# Mutating a minibinder against a Roseateles DUF2059 protein

The starting design is an 81-residue minibinder, two helices joined by a long loop. Its target is a DUF2059 domain-containing protein from unclassified Roseateles, possibly just one domain of it.

Target sequence: MINKHTLAALALAACAGLANAQATPASAAAPTAAKKDLIAKLIAIQTGNAEGLAKTLVAAPLGPMGQEVRIAMQQVPVEKREAVGKAIDAEVKKFGDESVPLVKERIVKVAPEVIGKSLDEKFNEDELRQLVAWLESPLAKKFDAVSPEMGRALQERLLADMGPTLNTKLSTLRNNIVKHLGLTPPPQSAAPATANKPAAKK

Starting design: SERERKRREAERILERVEDLEYSLFMTYVYVFPDDPNPFGLLYPMDESGSEESRKVKRIMREMMDQLFDIEEILEDYIARL

Folding the sequences together gives this model.
């Protein structure tokens, strides 16, 4: 259920600012000590936000729980829902507080093998030197620090502008799925007032 | 069998719907990283934050509710095959 989401959470940060760099064919020779040092620096830069990566991975299993939580909360008396919800939030916080450090530790341990192999295969030493020099520059660090805020602002604006359109298209998708499954219209002898069940857990 | 083929096809579609739920959930967490109650799933959404942010949260909750409805329809269909 969440396997694809877990893989997506470990996606590498893009180096999109270096468009059109001509990659040298991968060398079969073992990397020099200098190349290994450059790769280690790039790995440290690429995993500099290990906490953010870990939080994303830890949050992934919480998505599927959403429908179950919504249904279960309907069973809770209205006057108790805020207190129960905050108790659940405290448990989710505890899960995160315990899990994020474990994932951060694992990211640091596996990143050399996963990221380092790709860097060694796809870049020569001179290209790695140029990347490190850029990524360690004050301007690159400033851009990196600002990029998450710009990304969030852009996505929030896009959702505000296009969200209603996407909701309409989702409604059409739902209706088409129902149609293809043969669930609409009801037969004349069907339960007329309805087969709608409460949103209870199946 | 025909029943098994229908089940596998519906299960593939369900998997894609679940992928969309995951993506929408991650988008919400990315855009609103300090919100302890994504989509208002744990308790009713409060009215804190800017008007623009509250509007986006409501839009996203509507999207998630539609995906949950589609998921329920598919799961019910699969259960009856």
């Amino acid at each position: 259920m969440i396997n694809k989401h877990t893989l997506a959470a470990l996606a590498l940060a893009a180096c999109a600012g270096l468009a059109n760099a001509q990659a040298t064919p991968a060398s079969a020779a073992a990397p020099t000590a200098a190349k290994k040092d450059l790769i280690a620096k790039l790995i440290a830069i690429q995993t500099g936000n290990a906490e953010g990566l870990a939080k994303t991975l830890v949050a992934a299993p919480l998505g599927p729980m959403g429908q179950e939580v919504r249904i279960a909360m309907q069973q809770v008396p209205v006057e108790k829902r805020e207190a129960v919800g905050k108790a659940i939030d405290a448990e989710v916080k505890k899960f995160g507080d315990e899990s994020v450090p474990l994932v951060k530790e694992r990211i640091v341990k596996v990143a050399p093998e996963v990221i380092g192999k790709s860097l060694d295969e796809k870049f020569n030493e001179d290209e790695l030197r140029q990347l490190v020099a850029w990524l360690e520059s004050p301007l690159a660090k400033k851009f990196d620090a600002v990029s998450p805020e710009m990304g969030r602002a852009l996505q929030e604006r896009l959702l505000a502008d296009m969200g209603p359109t996407l909701n309409t298209k989702l409604s059409t998708l739902r209706n088409n799925i129902v149609k293809h499954l043969g669930l609409t219209p009801p037969p004349q002898s069907a339960a007329p007032a309805t087969a709608n069940k409460p949103a209870a857990k199946k | 069998s025909e029943r098994e083929r229908k089940r596998r096809e519906a299960e593939r579609i369900l998997e894609r719907v679940e992928d969309l739920e995951y993506s929408l959930f991650m988008t919400y967490v990315y855009v609103f990283p300090d919100d302890p109650n994504p989509f208002g799933l744990l308790y009713p959404m409060d009215e804190s934050g800017s008007e623009e942010s509250r509007k986006v949260k409501r839009i996203m909750r509507e999207m998630m509710d539609q995906l949950f409805d589609i998921e329920e329809i598919l799961e019910d269909y699969i259960a009856r095959l």

The binder's first helix lies against target residues 59 to 63 and reaches target Arg152 with its Tyr30. The loop rests near target residues 85 to 89, and the second helix follows the target from Glu156 to Leu181. All structures and outcomes here are computed, with a score of the modelled interface standing in for any experiment. Each mutant is built on and compared with the best design so far, called the reference. Mutations are always in the binder.

Mutant 1. Val56 to Lys with Met63 to Ser is computed to be strongly unfavorable. In the reference, Val56 sits against target Glu156, Leu159 and Ala160, and Met63 against target Gly163, Leu166 and Leu170. The mutant cannot be placed reliably. Putting polar groups on this largely hydrophobic strip probably disrupts packing, though either mutation could be responsible.

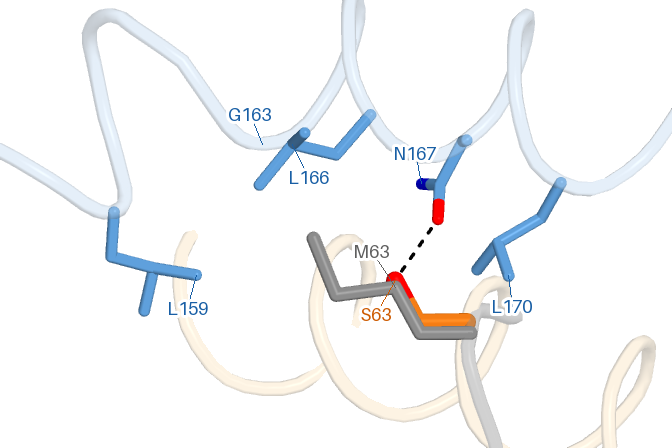
Met63 to Ser near target Leu166, Asn167 and Leu170, with the old side chain gray, the new one orange and target residues blue. These views use one predicted model apiece and draw its polar contacts as dashes; the text counts only contacts that most of the models share.

Mutant 2. Glu15 to Leu with Phe25 to His scores about level with the reference. Leu15 gives up a salt bridge to target Lys4. His25 keeps target Gly63 but lets go of Ala59 and Leu62, while binder Glu71 gains a hydrogen bond to target Gln67. The losses may be minor, or offset by that gain.

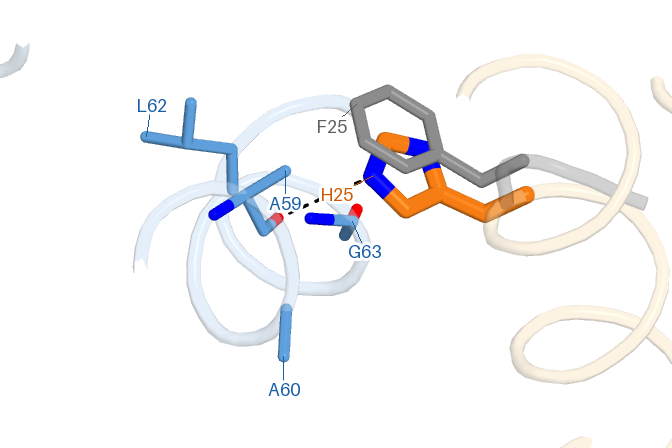
Phe25 to His beside target Ala59, Leu62 and Gly63.

Mutant 3. Tyr43 to Glu with Ile73 to Tyr is predicted to bind more weakly. Tyr43 lies on target Gly85 and Lys86, whereas Glu43 brings a negative charge close to target Asp89, a plausible source of repulsion. Tyr73 keeps target Val178 but trades Arg174 for Pro186, which may also contribute.

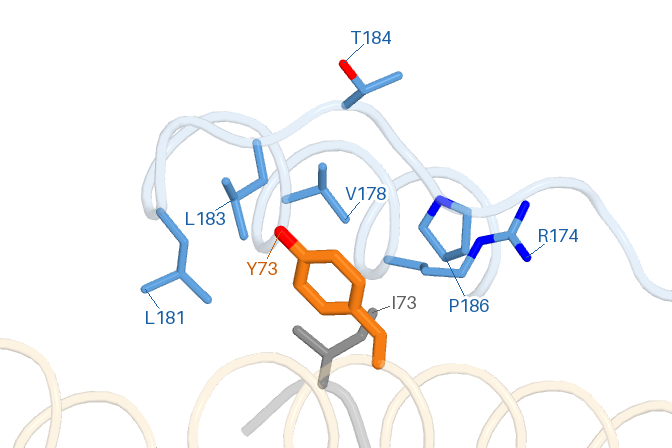
Ile73 to Tyr near target Arg174, Val178 and Pro186.

Mutant 4. Asp19 to Asn with Glu75 to Asp is computed to be neutral. Uncharged Asn19 loses the salt bridge to target Lys4, and Asp75 drops a marginal contact with target Lys202. As in mutant 2, a charge pair with Lys4 seems dispensable.

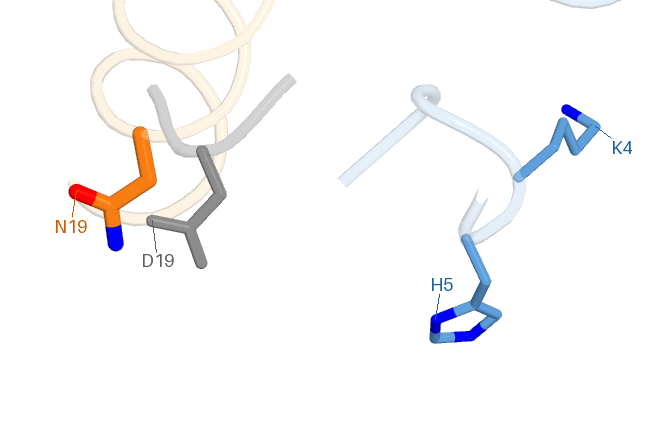
Asp19 to Asn beside target Lys4 and His5.

Mutant 5. Val31 to Lys, Phe68 to Ser and Ile73 to Tyr together are far inferior by the score. The original residues meet target Glu156, Gln67 and the Arg174/Val178 pair, respectively. No dependable pose emerges, so there is no evidence that Lys31 pairs with Glu156. Disturbing several packing sites at once may be too much.

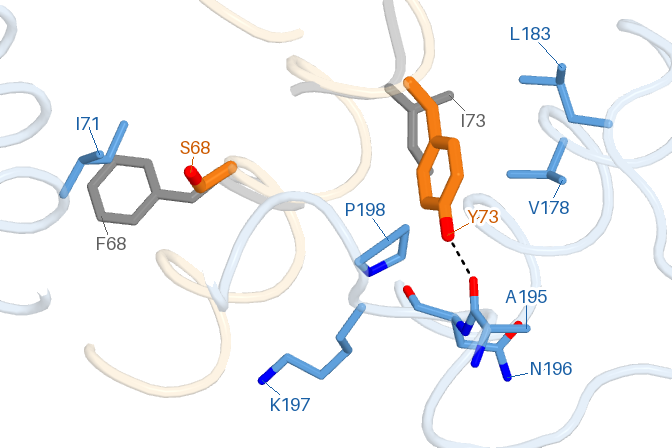
Ile73 to Tyr and Phe68 to Ser, with target residues including Ile71, Val178 and Leu183.

Mutant 6. Thr27 to Leu, Phe68 to Leu and Asp76 to Leu leave predicted binding essentially unchanged. Leu27 turns glancing contacts with target Gln155 and Leu159 into real packing, and Leu68 still meets target Gln67, so a ring appears unnecessary there. Leu76 loses a faint contact with target Lys202. The extra hydrophobic surface brings no net gain.

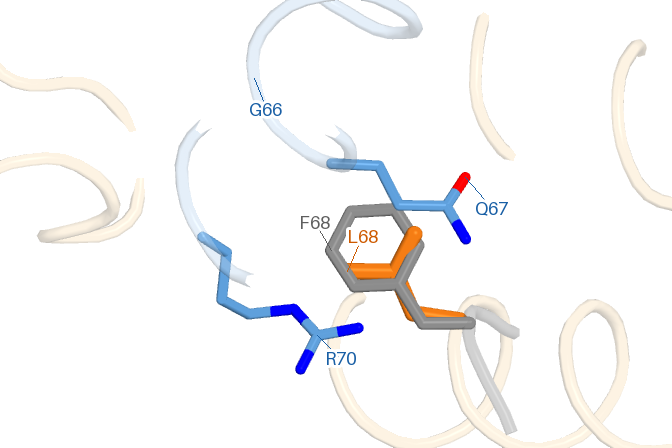
Phe68 to Leu beside target Gly66, Gln67 and Arg70.

Mutant 7. Val31 to Leu with Leu42 to Phe is computed to be unfavorable. Leu31 adds target Arg152 and Gln155 to its contact with Glu156, but neighboring binder residues Phe32 and Pro33 lose their hold on target Glu156 and Arg152. Phe42 keeps target Ile88 and exchanges Asp89 for Val69 and Val92. One reading is that the larger Leu31 displaces the start of the loop.

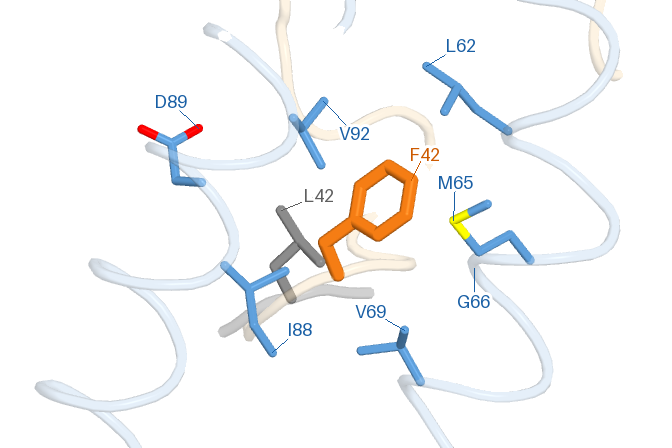
Leu42 to Phe among target Val69, Ile88, Asp89 and Val92.

Mutant 8. Tyr22 to Phe, Ile59 to Met and Met60 to Glu make no real difference to the score. Phe22 keeps target His5 and Ala60 and adds Ala8 and Ala9. Met59 still covers target Gly163 and Pro164, without the earlier backbone hydrogen bond to Asn167. Even Glu60 stays against target Leu159, perhaps using the nonpolar stem of its side chain.

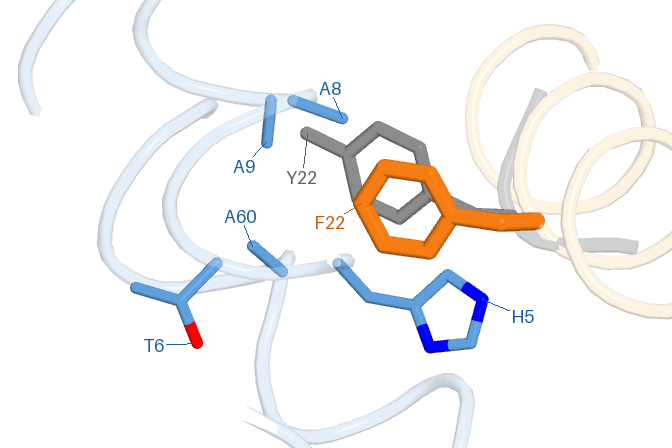
Tyr22 to Phe near target His5, Ala8, Ala9 and Ala60.

Mutant 9. Ser23 to Asp, Phe32 to Gly and Leu74 to Asn are predicted to weaken binding greatly. In the reference, Ser23 has no lasting target contact, Phe32 rests on target Glu156, and Leu74 grazes target Ile177 and Leu181. The mutant's placement is uncertain. Glycine removes a ring and may loosen the loop, while the polar substitutions might unsettle the binder's own fold.

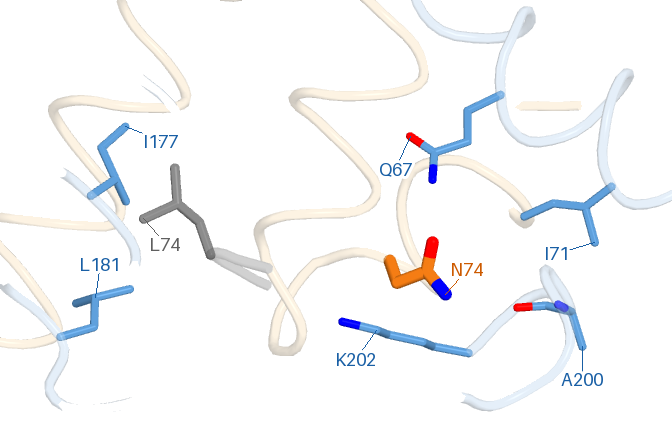
Leu74 to Asn, overlaid on the reference pose, near target Ile177 and Leu181.

Mutant 10. Phe25 to Leu, Asp65 to Glu and Ile70 to Asp prove inferior by the score. Leu25 only skims target Ala59, Leu62 and Gly63, and Glu65 loses a slight contact with target Arg70. Asp70 stays against target Arg174 and forms a salt bridge with it, yet that does not rescue the combination. Since histidine is tolerated at 25, the cost may lie in losing a flat ring there, or in losing the hydrophobic Ile70.

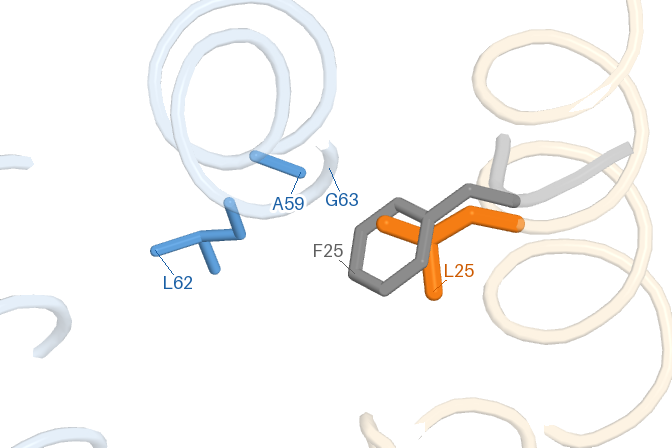
Phe25 to Leu beside target Ala59, Leu62 and Gly63.

Mutant 11. With Glu52 to Ser and Asp69 to Ala, predicted binding holds steady. Ser52 brushes target Glu156 just as the glutamate does, and Ala69 gives up a tenuous contact with target Arg174. Both positions seem peripheral in this pose.

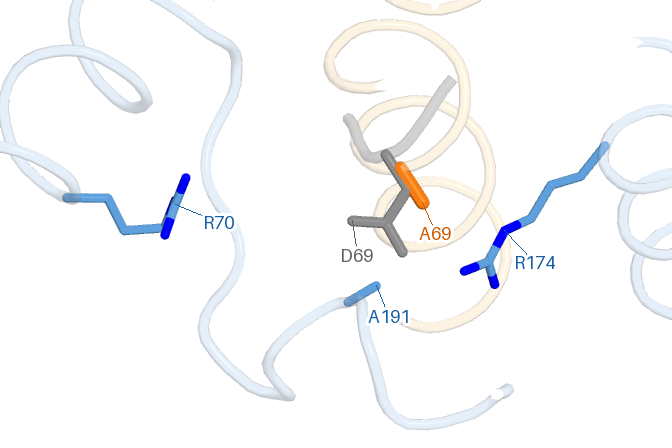
Asp69 to Ala near target Arg70 and Arg174.

Mutant 12. Ile59 to Val with Glu62 to Asp comes out about even by the score. Val59 loses target Pro164 but retains Gly163 and the backbone hydrogen bond to Asn167. The shorter Asp62 no longer hydrogen bonds to target Asn167. This edge of the interface apparently tolerates trimming.

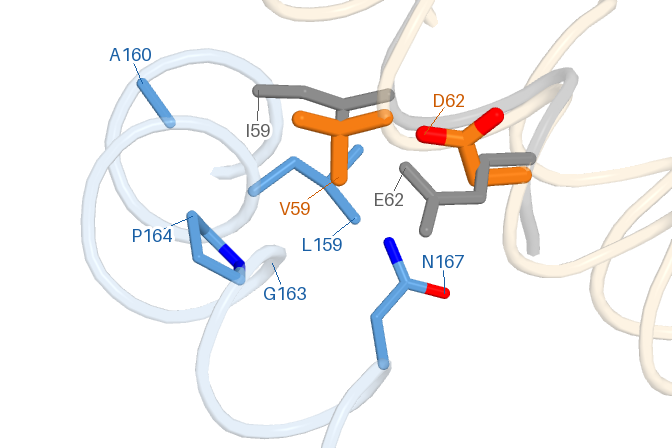
Ile59 to Val and Glu62 to Asp along target Gly163, Pro164 and Asn167.

Mutant 13. Leu41 to Val, Ile70 to Pro and Glu72 to Lys are computed to be unfavorable. Val41 shifts from target Gly66 to Arg70, and Lys72 loses a light touch on target Gln67. Pro70 still meets target Arg174, but binder Gln66 loses its hydrogen bonds to target Asn167 and Ser171. Proline lacks the amide hydrogen that would bond to residue 66 a turn earlier, so helix distortion is a reasonable guess.

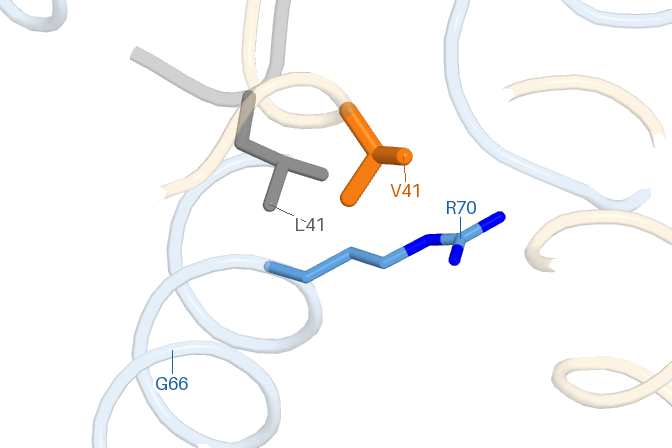
Leu41 to Val beside target Gly66 and Arg70.

Mutant 14. Tyr22 to Gln with Glu72 to Arg is predicted to bind more tightly and becomes the new reference. Where Tyr22 leans on target His5 and Ala60, Gln22 hydrogen bonds to the backbone of Ala60. Arg72 gives up the slight contact with target Gln67 and finds no stable partner. The new bond is the visible explanation, and neither tyrosine nor phenylalanine makes it, but the charge reversal at 72 could also help.

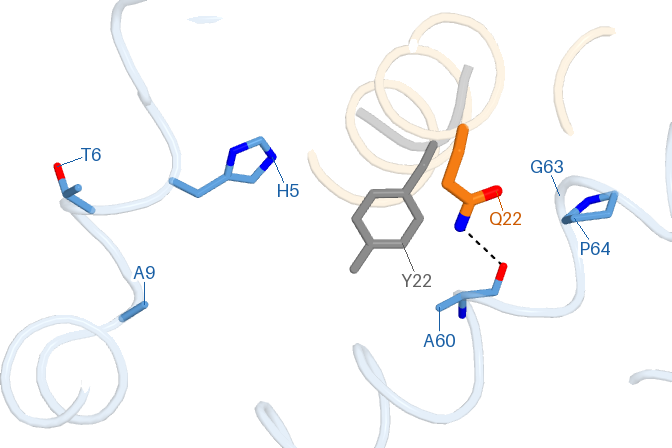
Tyr22 to Gln near target His5, Ala60 and Gly63.

Mutant 15. Leu42 to Tyr with Gln66 to Asn is computed to be neutral, so neither is kept. Tyr42 retains target Ile88 and moves from Gly85 and Asp89 toward Gly66, Val69 and Val92. A ring evidently fits here, which suggests bulk at 42 is not the trouble in mutant 7. Asn66 loses target Ser171 but keeps Leu170 and a hydrogen bond to Asn167.

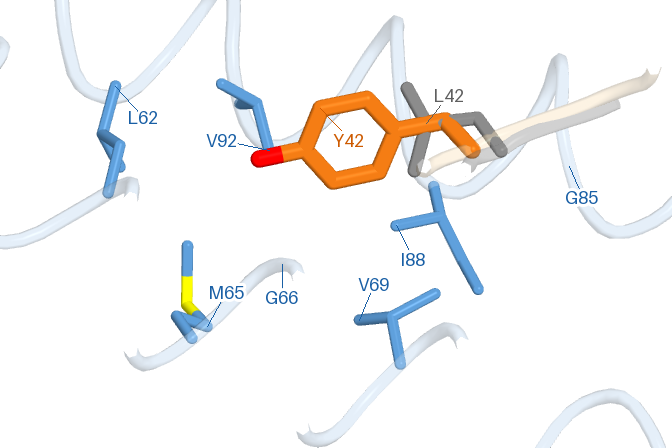
Leu42 to Tyr among target Gly66, Val69, Ile88 and Val92.

Mutant 16. Glu21 to Asp, Lys55 to Arg and Glu62 to Gln are superior by the score, and all join the reference. Positions 21 and 55 previously lack steady partners, but Asp21 now hydrogen bonds to target Gln67, and Arg55 to the backbone of target Ala160. Gln62 preserves the bond to target Asn167. The pose also shifts, settling binder Phe39 onto target Leu62, Gly66 and Val92, while binder Phe68 leaves target Gln67. The new bonds and repacking may share the credit.

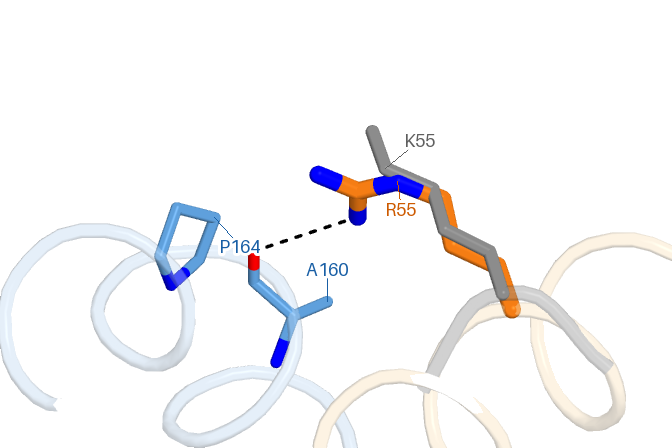
Lys55 to Arg beside target Ala160 and Pro164.

Mutant 17. Lys6 to Met, Asn37 to Tyr and Met64 to Ala have no clear effect on predicted binding. Position 6 stays clear of the target, while 37 and 64 only graze target Asp89 and Arg70, before and after. Side-chain size seems to matter little at these margins.

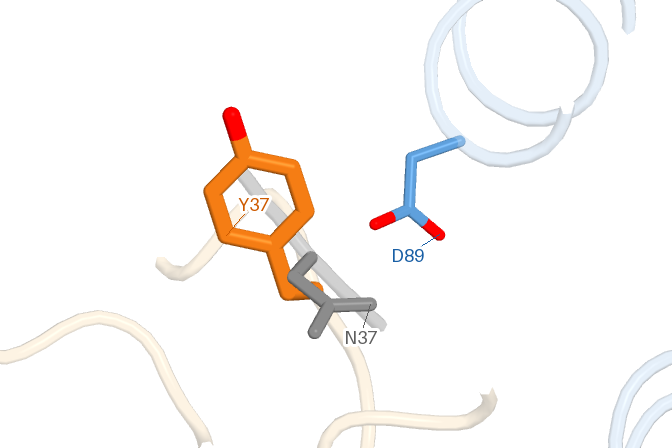
Asn37 to Tyr beside target Asp89.

Mutant 18. Met26 to Arg, Val31 to Ala and Leu67 to Gly are predicted to bind much more weakly. In the reference, Met26 covers target Thr56, Ala59 and Ala60, Val31 meets target Glu156, and Leu67 meets target Leu170. The mutant has no trustworthy pose. A charge on a mostly nonpolar patch, lost packing and a helix-loosening glycine are all plausible causes.

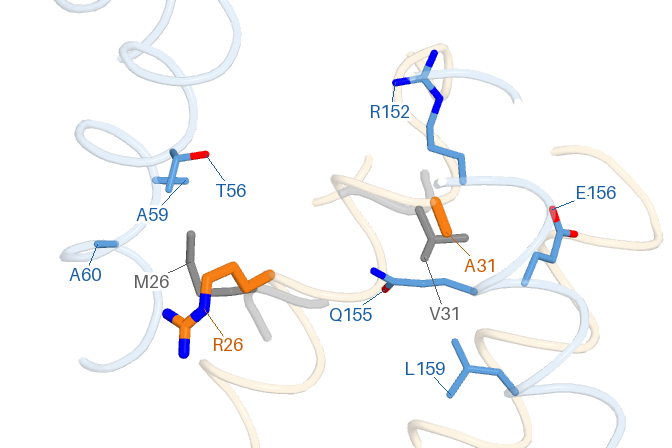
Val31 to Ala and Met26 to Arg, overlaid on the reference pose, near target Thr56, Ala59, Ala60 and Glu156.

The best design overall is mutant 16, which carries Glu21 to Asp, Tyr22 to Gln, Lys55 to Arg, Glu62 to Gln and Glu72 to Arg. It is far superior to the start by the score, and its interface is predicted with confidence.

Final design: SERERKRREAERILERVEDLDQSLFMTYVYVFPDDPNPFGLLYPMDESGSEESRRVKRIMRQMMDQLFDIERILEDYIARL

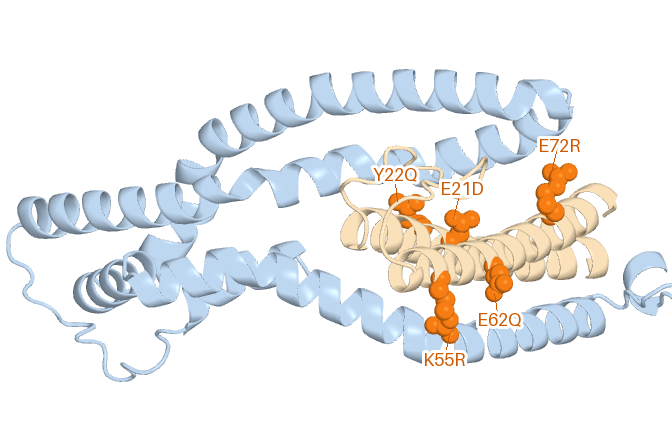
The final complex, with the target pale blue, the binder pale orange and side chains that differ from the start as orange spheres.

What does this target want? Since every mutant combines mutations, the lessons for single positions are inferences. The predictions favor a hydrophobic face on the binder's second helix, with Val56, Met63, Leu67, Ile70 and Ile73 following the target from Leu159 to Val178. They also favor keeping a ring at 25 and Met26 against target residues 56 to 63, and Tyr30, Val31 and Phe32 against target residues 152 to 156. Every mutant that alters Val31, Ile70 or Ile73 scores worse. In the loop, Phe39 packs near target Val92, and Tyr43 ends up hydrogen bonding to target Asp89.

Around that core, the predictions favor polar side chains that reach a specific partner: binder Gln22 and Arg55 to the target backbone at Ala60 and Ala160, Asp21 to target Gln67, and an amide at 66 to target Asn167. They disfavor combinations that put charged or small polar residues in the main packing sites, an acid beside target Asp89, proline or glycine in the second helix, or glycine at the start of the loop. Salt bridges to target Lys4 and extra bulk at the margins make little computed difference.